Scientist: The target is a ferritin-like domain-containing protein: MNRSDQVTPLTAAPTDEMARLGEKLSTPAAVSRRRVLVAGGVATMRAALAACTSSKSSKKSSAAPSAGVSGASHSPSSSGGSGASGGGDLAVATLAAGLEVLAVGTYKAALDAAVAGKLGPVPPAVAEYVKTAMAQHQVHLDMLNKAIKGGGQPEVTTPNAALKATVDAAFGKVKDIAGAAGLALMLEEIAAQTYLKAIPTLTEKATIMLASQIFIIDQQHQAILRYALGMYPVPEVFVKTDKAVAS

The starting minibinder is: SVEEMVEAVRERAREKGIDPDEFTDSELRIFVEILLAASDEDVEEFREFLDTLSADELREALR

Here is the predicted structure of the unmutated complex.
Amino acid sequence: MNRSDQVTPLTAAPTDEMARLGEKLSTPAAVSRRRVLVAGGVATMRAALAACTSSKSSKKSSAAPSAGVSGASHSPSSSGGSGASGGGDLAVATLAAGLEVLAVGTYKAALDAAVAGKLGPVPPAVAEYVKTAMAQHQVHLDMLNKAIKGGGQPEVTTPNAALKATVDAAFGKVKDIAGAAGLALMLEEIAAQTYLKAIPTLTEKATIMLASQIFIIDQQHQAILRYALGMYPVPEVFVKTDKAVAS
Amino acid sequence: SVEEMVEAVRERAREKGIDPDEFTDSELRIFVEILLAASDEDVEEFREFLDTLSADELREALR
């Protein structure tokens, strides 16, 4: 046991070393924190997981397998794929800003509900994440609005209209922190997939960089939320775009 | 299943005087998936939830 096992064997499959590392990183605290995050024990966690992944995930599984590396499929059947003339990048920034307003508002509603005691027990780590994610989405919104205003368009201050009513209806069904986390995960998926679908249509390097940076952060939010819900945090080898919002 | 729930949305829209063909399958699926993200429900519970929405609420949510 004194010898470090940091050496990865030059084998075709380093899975044994990864398994040992996984055991060392799977502490009782990590398990307890995950159970605390769902706040309702196993039954609530499983309910939230079912809600987050929707029926069987057969749609995701069918679309996700190697035959369904559907990242390329956003092109010809995606009607709004090529940018709008004269302001394609601005149209994307406007769409994305509406999703950021929605995200800020939804995280704020979750935080307010937690403070009001409406979500049951909320661990400090979950409250910290919610505050952090809300602040990060606000900065994303501010940067998008800087670009929108710089392009001669009015700032976006209202949430994406196509999703707002549905998200409000879904939030009305939230009964605990696990339900709130499930809804947040779905919104992060929609937003990230919208960014990913739009990135190949962008023409300005600054817009490409900003969209790509936000996309990465939204993926990190999803991994945290999945982990908190007892799900595998990185389920896909390629991010899909089938949840992207059309412009 | 998501397919059963999408059909439940179409049925409810017809009952409310909303032409369900105004919406794509993708739009209906996203609506269903967002609602399932917030809570675990079976098809019967989902239909009960749809019954709580007014026609205006349902039309707005399906945009």
């Amino acid at each position: 046991m004194n010898r470090s096992d940091q050496v990865t064997p030059l084998t075709a499959a380093p899975t044994d070393e990864m398994a040992r590392l996984g055991e060392k990183l799977s502490t009782p605290a990590a398990v307890s924190r995950r159970r605390v995050l769902v706040a309702g024990g196993v039954a609530t966690m499983r309910a939230a997981l079912a809600a987050c992944t929707s029926s069987k995930s057969s749609k995701k599984s069918s679309a996700a397998p190697s035959a369904g590396v559907s990242g390329a499929s956003h092109s010809p059947s995606s009607s709004g794929g090529s940018g709008a003339s004269g302001g394609g990048d601005l149209a994307v920034a406007t769409l994305a800003a509406g999703l950021e307003v929605l995200a800020v508002g939804t995280y704020k509603a979750a935080l307010d509900a937690a403070v009001a005691g409406k979500l049951g027990p909320v661990p400090p780590a979950v409250a910290e994440y919610v505050k952090t994610a809300m602040a990060q989405h606000q900065v994303h919104l501010d940067m998008l609005n800087k670009a929108i205003k710089g392009g001669g368009q009015p700032e976006v201050t209202t949430p994406n209209a196509a999703l707002k009513a549905t998200v409000d209806a879904a939030f009305g069904k939230v009964k605990d922190i696990a339900g709130a986390a499930g809804l947040a995960l779905m919104l992060e998926e929609i937003a990230a997939q919208t960014y990913l679908k739009a990135i190949p249509t962008l023409t300005e390097k600054a817009t490409i960089m900003l969209a790509s940076q936000i996309f990465i952060i939204d993926q990190q939010h999803q991994a945290i939320l999945r982990y908190a819900l007892g799900m595998y945090p990185v389920p896909e080898v390629f991010v899909k775009t089938d949840k992207a919002v059309a412009s | 299943s998501v397919e059963e729930m999408v059909e439940a949305v179409r049925e409810r829209a017809r009952e409310k005087g909303i032409d369900p063909d105004e919406f794509t399958d993708s739009e209906l699926r996203i609506f269903v998936e967002i609602l399932l993200a917030a809570s675990d429900e079976d098809v019967e519970e989902f239909r009960e939830f749809l019954d709580t929405l007014s026609a205006d609420e349902l039309r707005e949510a399906l945009r």

Where do they meet?

Colleague: Every structure and outcome here comes from computation, and none is measured. The binder's second helix lies against a helical patch of the target. Binder I34 touches target T166, V167, M186 and I190, while binder F31, L35, A37 and A38 cover target T166, A169, A170, K173 and M186 between them. Binder E33 forms a salt bridge with target K243, and binder E41 forms one with target K173. Positions above 63 are always the target's, and lower ones are the binder's unless I say otherwise.

Scientist: What does L to I at position 35 do to complex formation?

Colleague: Complex formation is predicted to be favoured, and this mutant becomes the baseline. Both side chains rest on target A169, A170 and K173, so the contacts don't explain the gain. Isoleucine branches closer to the backbone and may fit that surface more snugly.

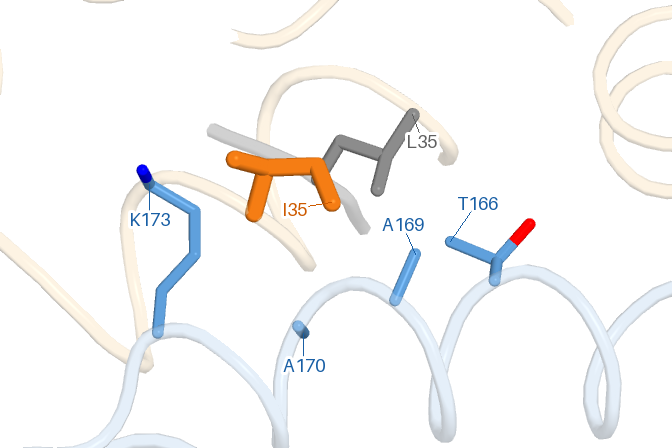
L to I at position 35, with the old side chain gray, the new one orange, and target T166, A169, A170 and K173 blue. Each close-up shows one of several predicted models, with close polar atoms joined by dashes; the discussion ignores those that don't recur across predictions.

Scientist: How do I to M at position 35 and R to F at position 63 together affect binding strength?

Colleague: Predicted binding strength decreases, so the baseline stays. M35 keeps the same partners, and F63 only grazes the area around target A162, much as arginine does. Binder I34 loses target V167. Either change could be responsible.

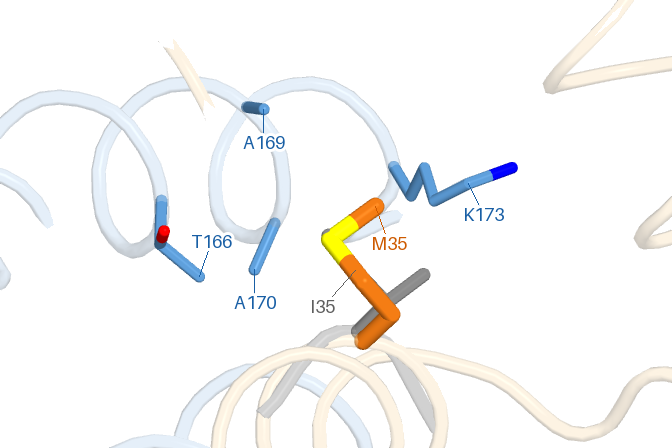
I to M at position 35, beside target A169, A170 and K173.

Scientist: Is A to L at position 38 better, worse or the same as the baseline?

Colleague: Far worse, by prediction. A38 sits against target A170, and with leucine the binder can't be placed reliably. The likely reading is that a methyl group fits here and a larger, branched side chain doesn't.

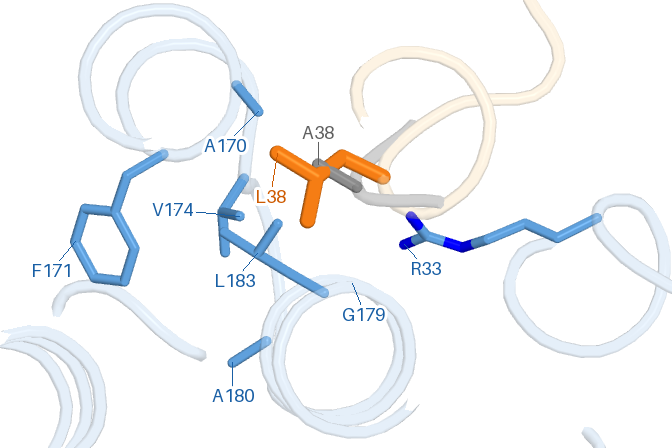
A to L at position 38, overlaid on the baseline pose near target A170, V174 and L183.

Scientist: Which way does binding move with A to W at position 61?

Colleague: Downward: modelled binding deteriorates. Tryptophan lies against target A165 and A169, but the backbone hydrogen bond from position 61 to target T166 disappears, and binder E60 leaves A165. The new packing apparently doesn't repay those losses.

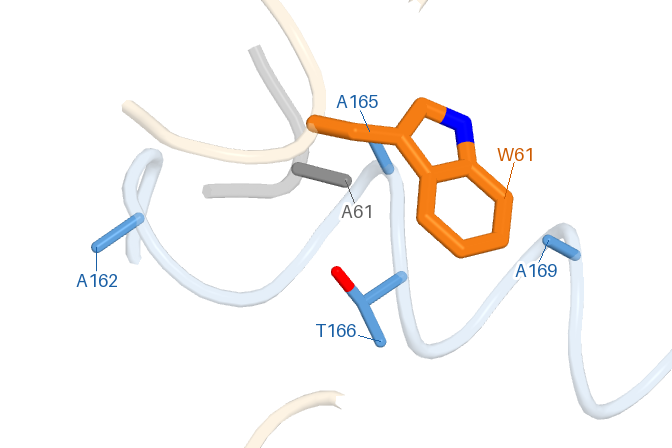
A to W at position 61, beside target A165, T166 and A169.

Scientist: What is expected for complex formation with I to A at position 35?

Colleague: It is predicted to be strongly disfavoured. Isoleucine spans target A169, A170 and K173, whereas the alanine mutant has no dependable bound arrangement. A methyl group is probably too short to cover that patch.

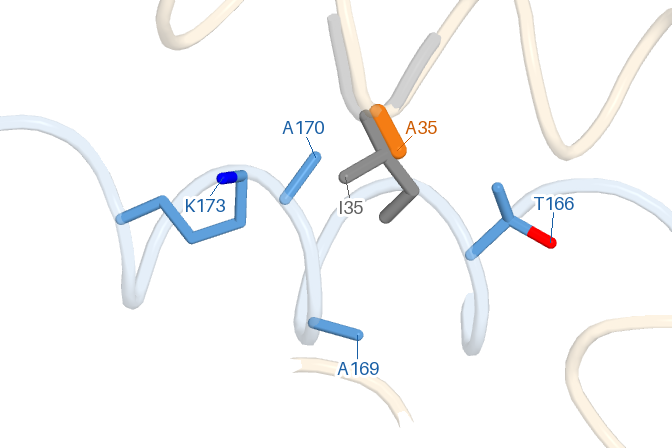
I to A at position 35, facing target A169, A170 and K173.

Scientist: What is the impact of E to Y at position 33 on binding strength?

Colleague: Computed binding strength falls sharply, and the binder's placement becomes uncertain. Glutamate pairs with target K243. Tyrosine removes the negative charge and adds a bulky ring, and either might matter.

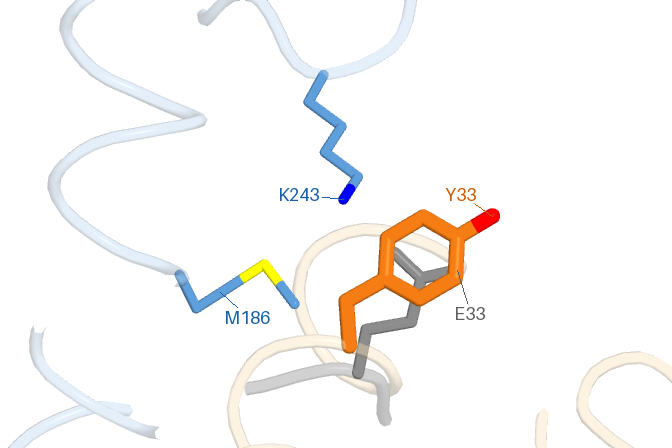
E to Y at position 33, with target M186 and K243.

Scientist: How does A to Q at position 37 compare with the baseline?

Colleague: It is predicted to bind far worse. A37 nestles against target M186, and no convincing complex emerges with glutamine. I infer that a long polar side chain is hard to accommodate where the helices approach so closely.

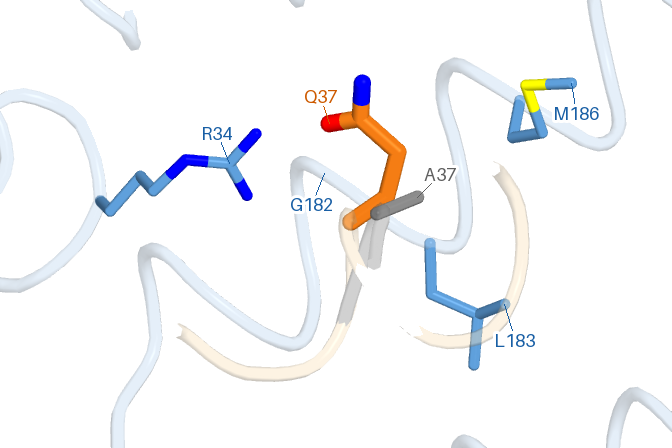
A to Q at position 37, near target G182, L183 and M186.

Scientist: In which direction does E to H at position 33 take binding?

Colleague: Steeply downward in the prediction, with no trustworthy pose to inspect. Histidine is smaller than tyrosine, but it too is a ring without a negative charge for target K243. Both results suggest that glutamate's charge or flexible shape suits this spot.

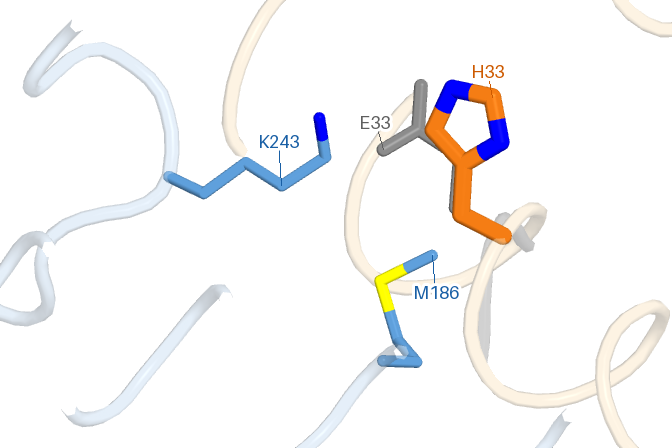
E to H at position 33, with target M186 and K243.

Scientist: How does complex formation respond to A to L at position 37 plus D to W at position 40?

Colleague: It is predicted to be heavily disfavoured. In the baseline, A37 meets target M186 and D40 skims target R33 and R34, but the mutant's contacts can't be assigned with confidence. Crowding at 37 would agree with the glutamine result, though tryptophan may contribute.

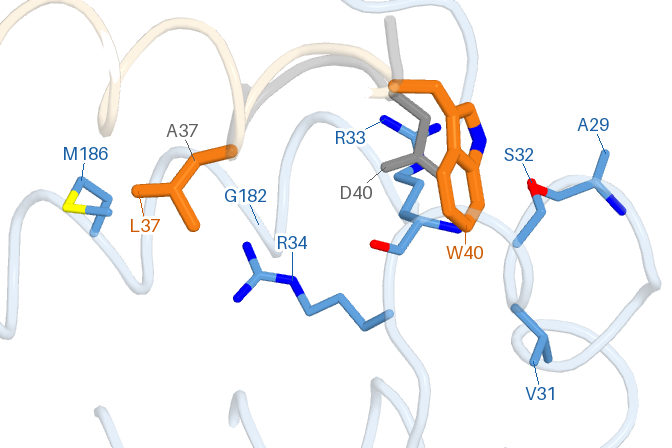
A to L at position 37 and D to W at position 40, overlaid on the baseline pose near target R33, R34, G182 and M186.

Scientist: What happens to binding strength with S to N at position 26 and I to M at position 34?

Colleague: Predicted binding strength increases, and both changes enter the baseline. Serine has no steady partner, whereas N26 hydrogen-bonds to the backbone of target D242. M34 keeps target T166 and V167, gives up I190, and reaches A170, L183 and M186, plausibly because its flexible chain follows the hydrophobic surface. Binder A37 shifts from M186 to G182, and E41 loses its packing against K173. Neither change can take the credit alone.

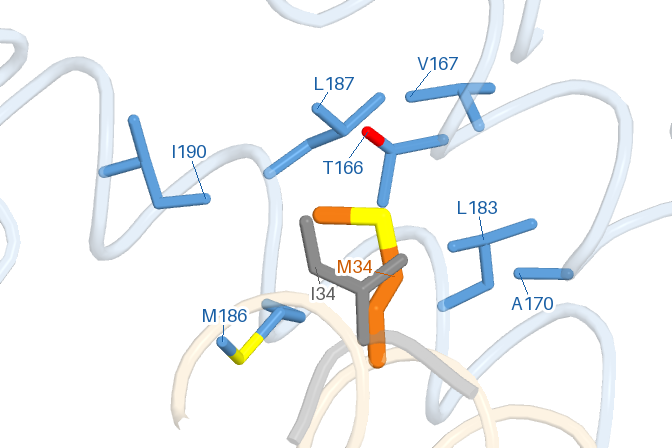
I to M at position 34, among target T166, V167, A170, L183 and M186.

Scientist: Is E to Q at position 27 better, worse or the same?

Colleague: Better, as modelled, and it is carried forward. Neither residue holds a steady contact with the target, so the contacts offer no explanation. Removing a negative charge might act indirectly.

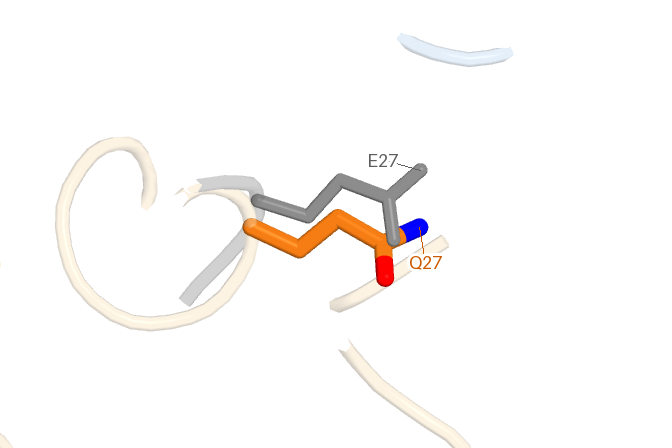
E to Q at position 27, with no target residue close enough to draw.

Scientist: Which way does F to M at position 31 shift binding?

Colleague: Downward: predicted binding deteriorates greatly. Both residues touch target T166, and the mutant even adds packing of binder E41 on K173 and binder F49 on A169. The contacts don't account for the drop, but the rigid aromatic ring may give support that methionine can't.

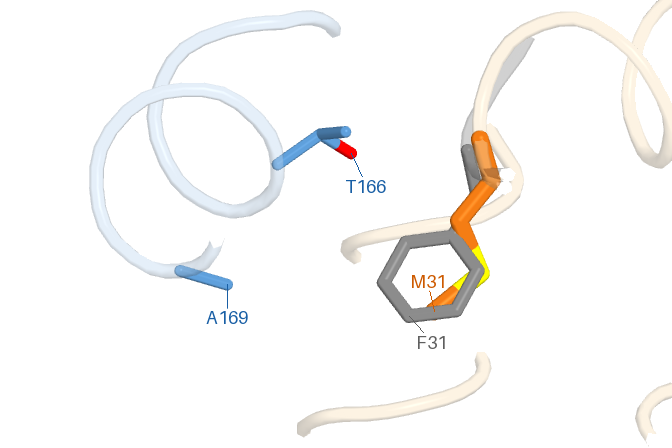
F to M at position 31, next to target T166 and A169.

Scientist: What do E to L at position 41 and A to H at position 61 mean for complex formation?

Colleague: It is predicted to be favoured, and the pair joins the baseline. L41 trades the salt bridge to target K173 for packing, which lysine's long hydrocarbon stem allows. H61 keeps the backbone hydrogen bond to target T166, adds hydrogen bonds to that residue's backbone and side chain, and leans on A165. Binder M34 loses A170. Histidine seems to suit this threonine better than tryptophan does, but its effect isn't separable from leucine's.

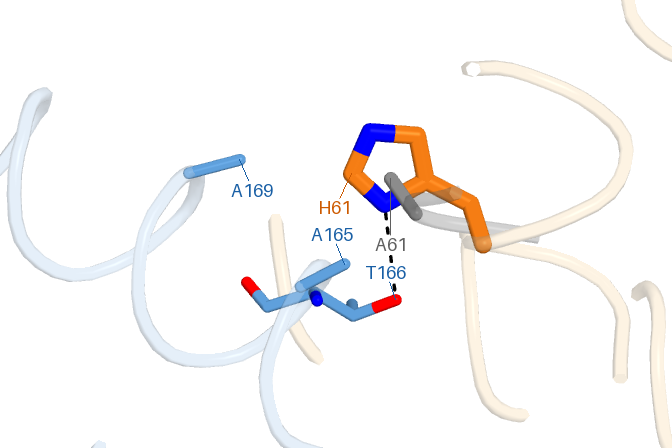
A to H at position 61, beside target A165, T166 and A169.

Scientist: How does N to R at position 26 affect binding strength?

Colleague: Binding strength is expected to decrease. Arginine bonds to the backbone of target K243 and A244 instead of D242. Binder I30 gains I190 and H61 gains a bond to the A165 backbone, but I35 and L41 leave K173, and H61 loses its bond to the T166 side chain. The longer residue may nudge the whole binder.

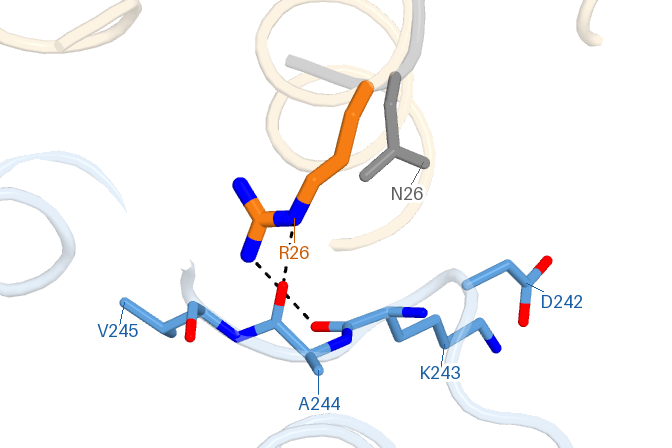
N to R at position 26, along target D242, K243 and A244.

Scientist: Where does S to Q at position 39 stand against the baseline?

Colleague: Its predicted binding is far worse. Serine only brushes target K173. Glutamine settles against that lysine while binder I35 and L41 both lose it, so the new contact may displace more useful ones.

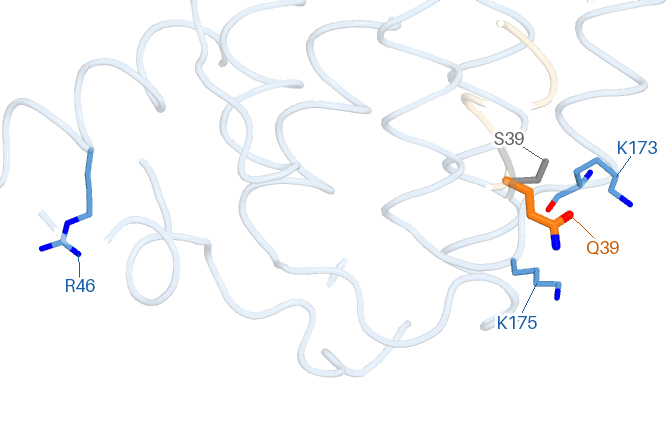
S to Q at position 39, near target R46, K173 and K175.

Scientist: What direction does binding take with A to N at position 37 and R to Y at position 63?

Colleague: Downward, according to the prediction. N37 keeps target G182 and adds M186 and a backbone hydrogen bond to target R34. Y63 rests on A162 as arginine does. Binder I30 gains M186, but I35 loses K173. This fits a preference for alanine at 37, without ruling out an effect of tyrosine.

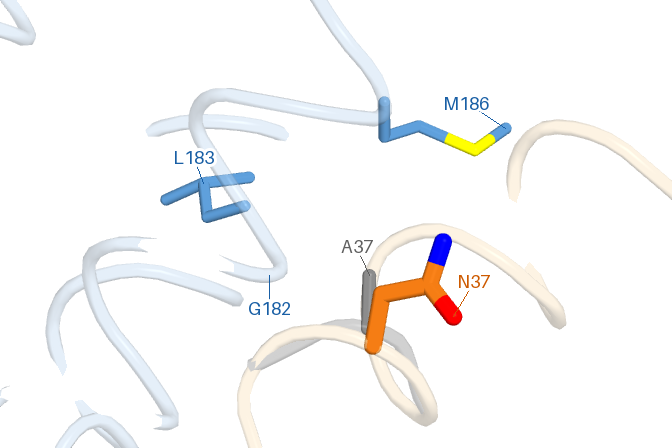
A to N at position 37, facing target G182, L183 and M186.

Scientist: How does complex formation fare with S to D at position 39 and F to Y at position 49?

Colleague: It is predicted to be disfavoured. D39 makes salt bridges to target K173 and K175, and Y49 keeps phenylalanine's contact with K173. Binder M34 gains A170 and H61 gains A169, yet N26 loses D242, I30 loses K243 and L41 loses K173. The added charge pairs apparently don't offset the losses, though either change could cause them.

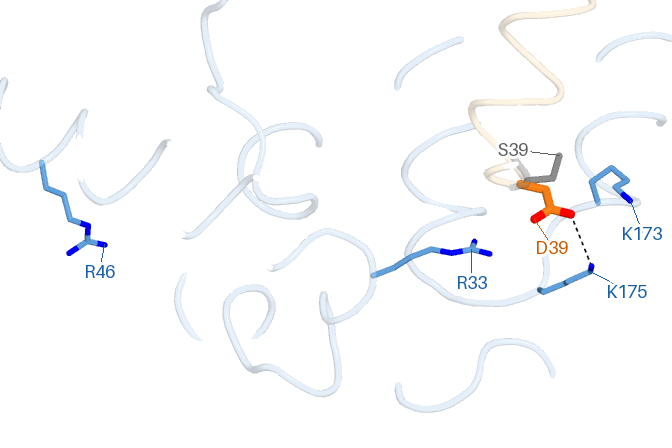
S to D at position 39, near target K173 and K175.

Scientist: Which design comes out best overall?

Colleague: The one with S to N at position 26, E to Q at 27, I to M at 34, L to I at 35, E to L at 41 and A to H at 61. It is predicted to bind far better than the start, with a confidently modelled interface. Its sequence is: SVEEMVEAVRERAREKGIDPDEFTDNQLRIFVEMILAASDLDVEEFREFLDTLSADELREHLR

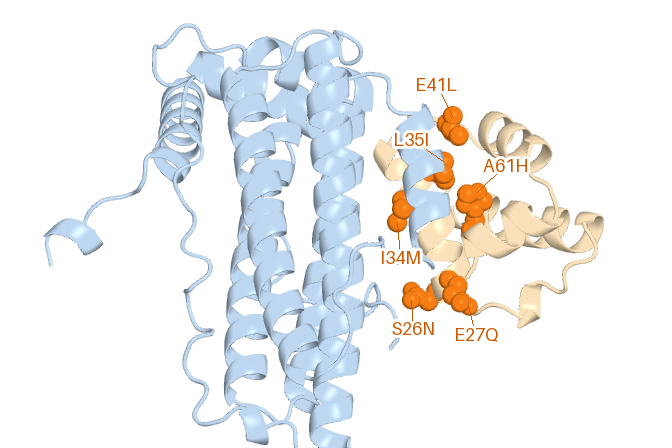
The final complex, with the target pale blue, the binder pale orange, and side chains that differ from the start as orange spheres.

Scientist: So what does this target want from a binder?

Colleague: The predictions favour a closely fitted hydrophobic helix face: aromatic F31 on target T166, flexible M34 reaching V167, L183 and M186, and branched I35 over A169, A170 and K173. They favour small alanines at 37 and 38, and glutamate at 33, although in the final design it lies against M186 without the earlier salt bridge.

Around that core, they favour N26 bonding to the D242 backbone, H61 bonding to T166, and L41 against K173, though these three and M34 all arrive in paired changes. Neutral glutamine is preferred to glutamate at 27.

They argue against bulk at 37 or 38, rings at 33, shrinking 35, losing the ring at 31, arginine at 26 and tryptophan at 61. Serine is best left at 39, since both mutants that replace it gain contacts with target K173 while losing packing already there.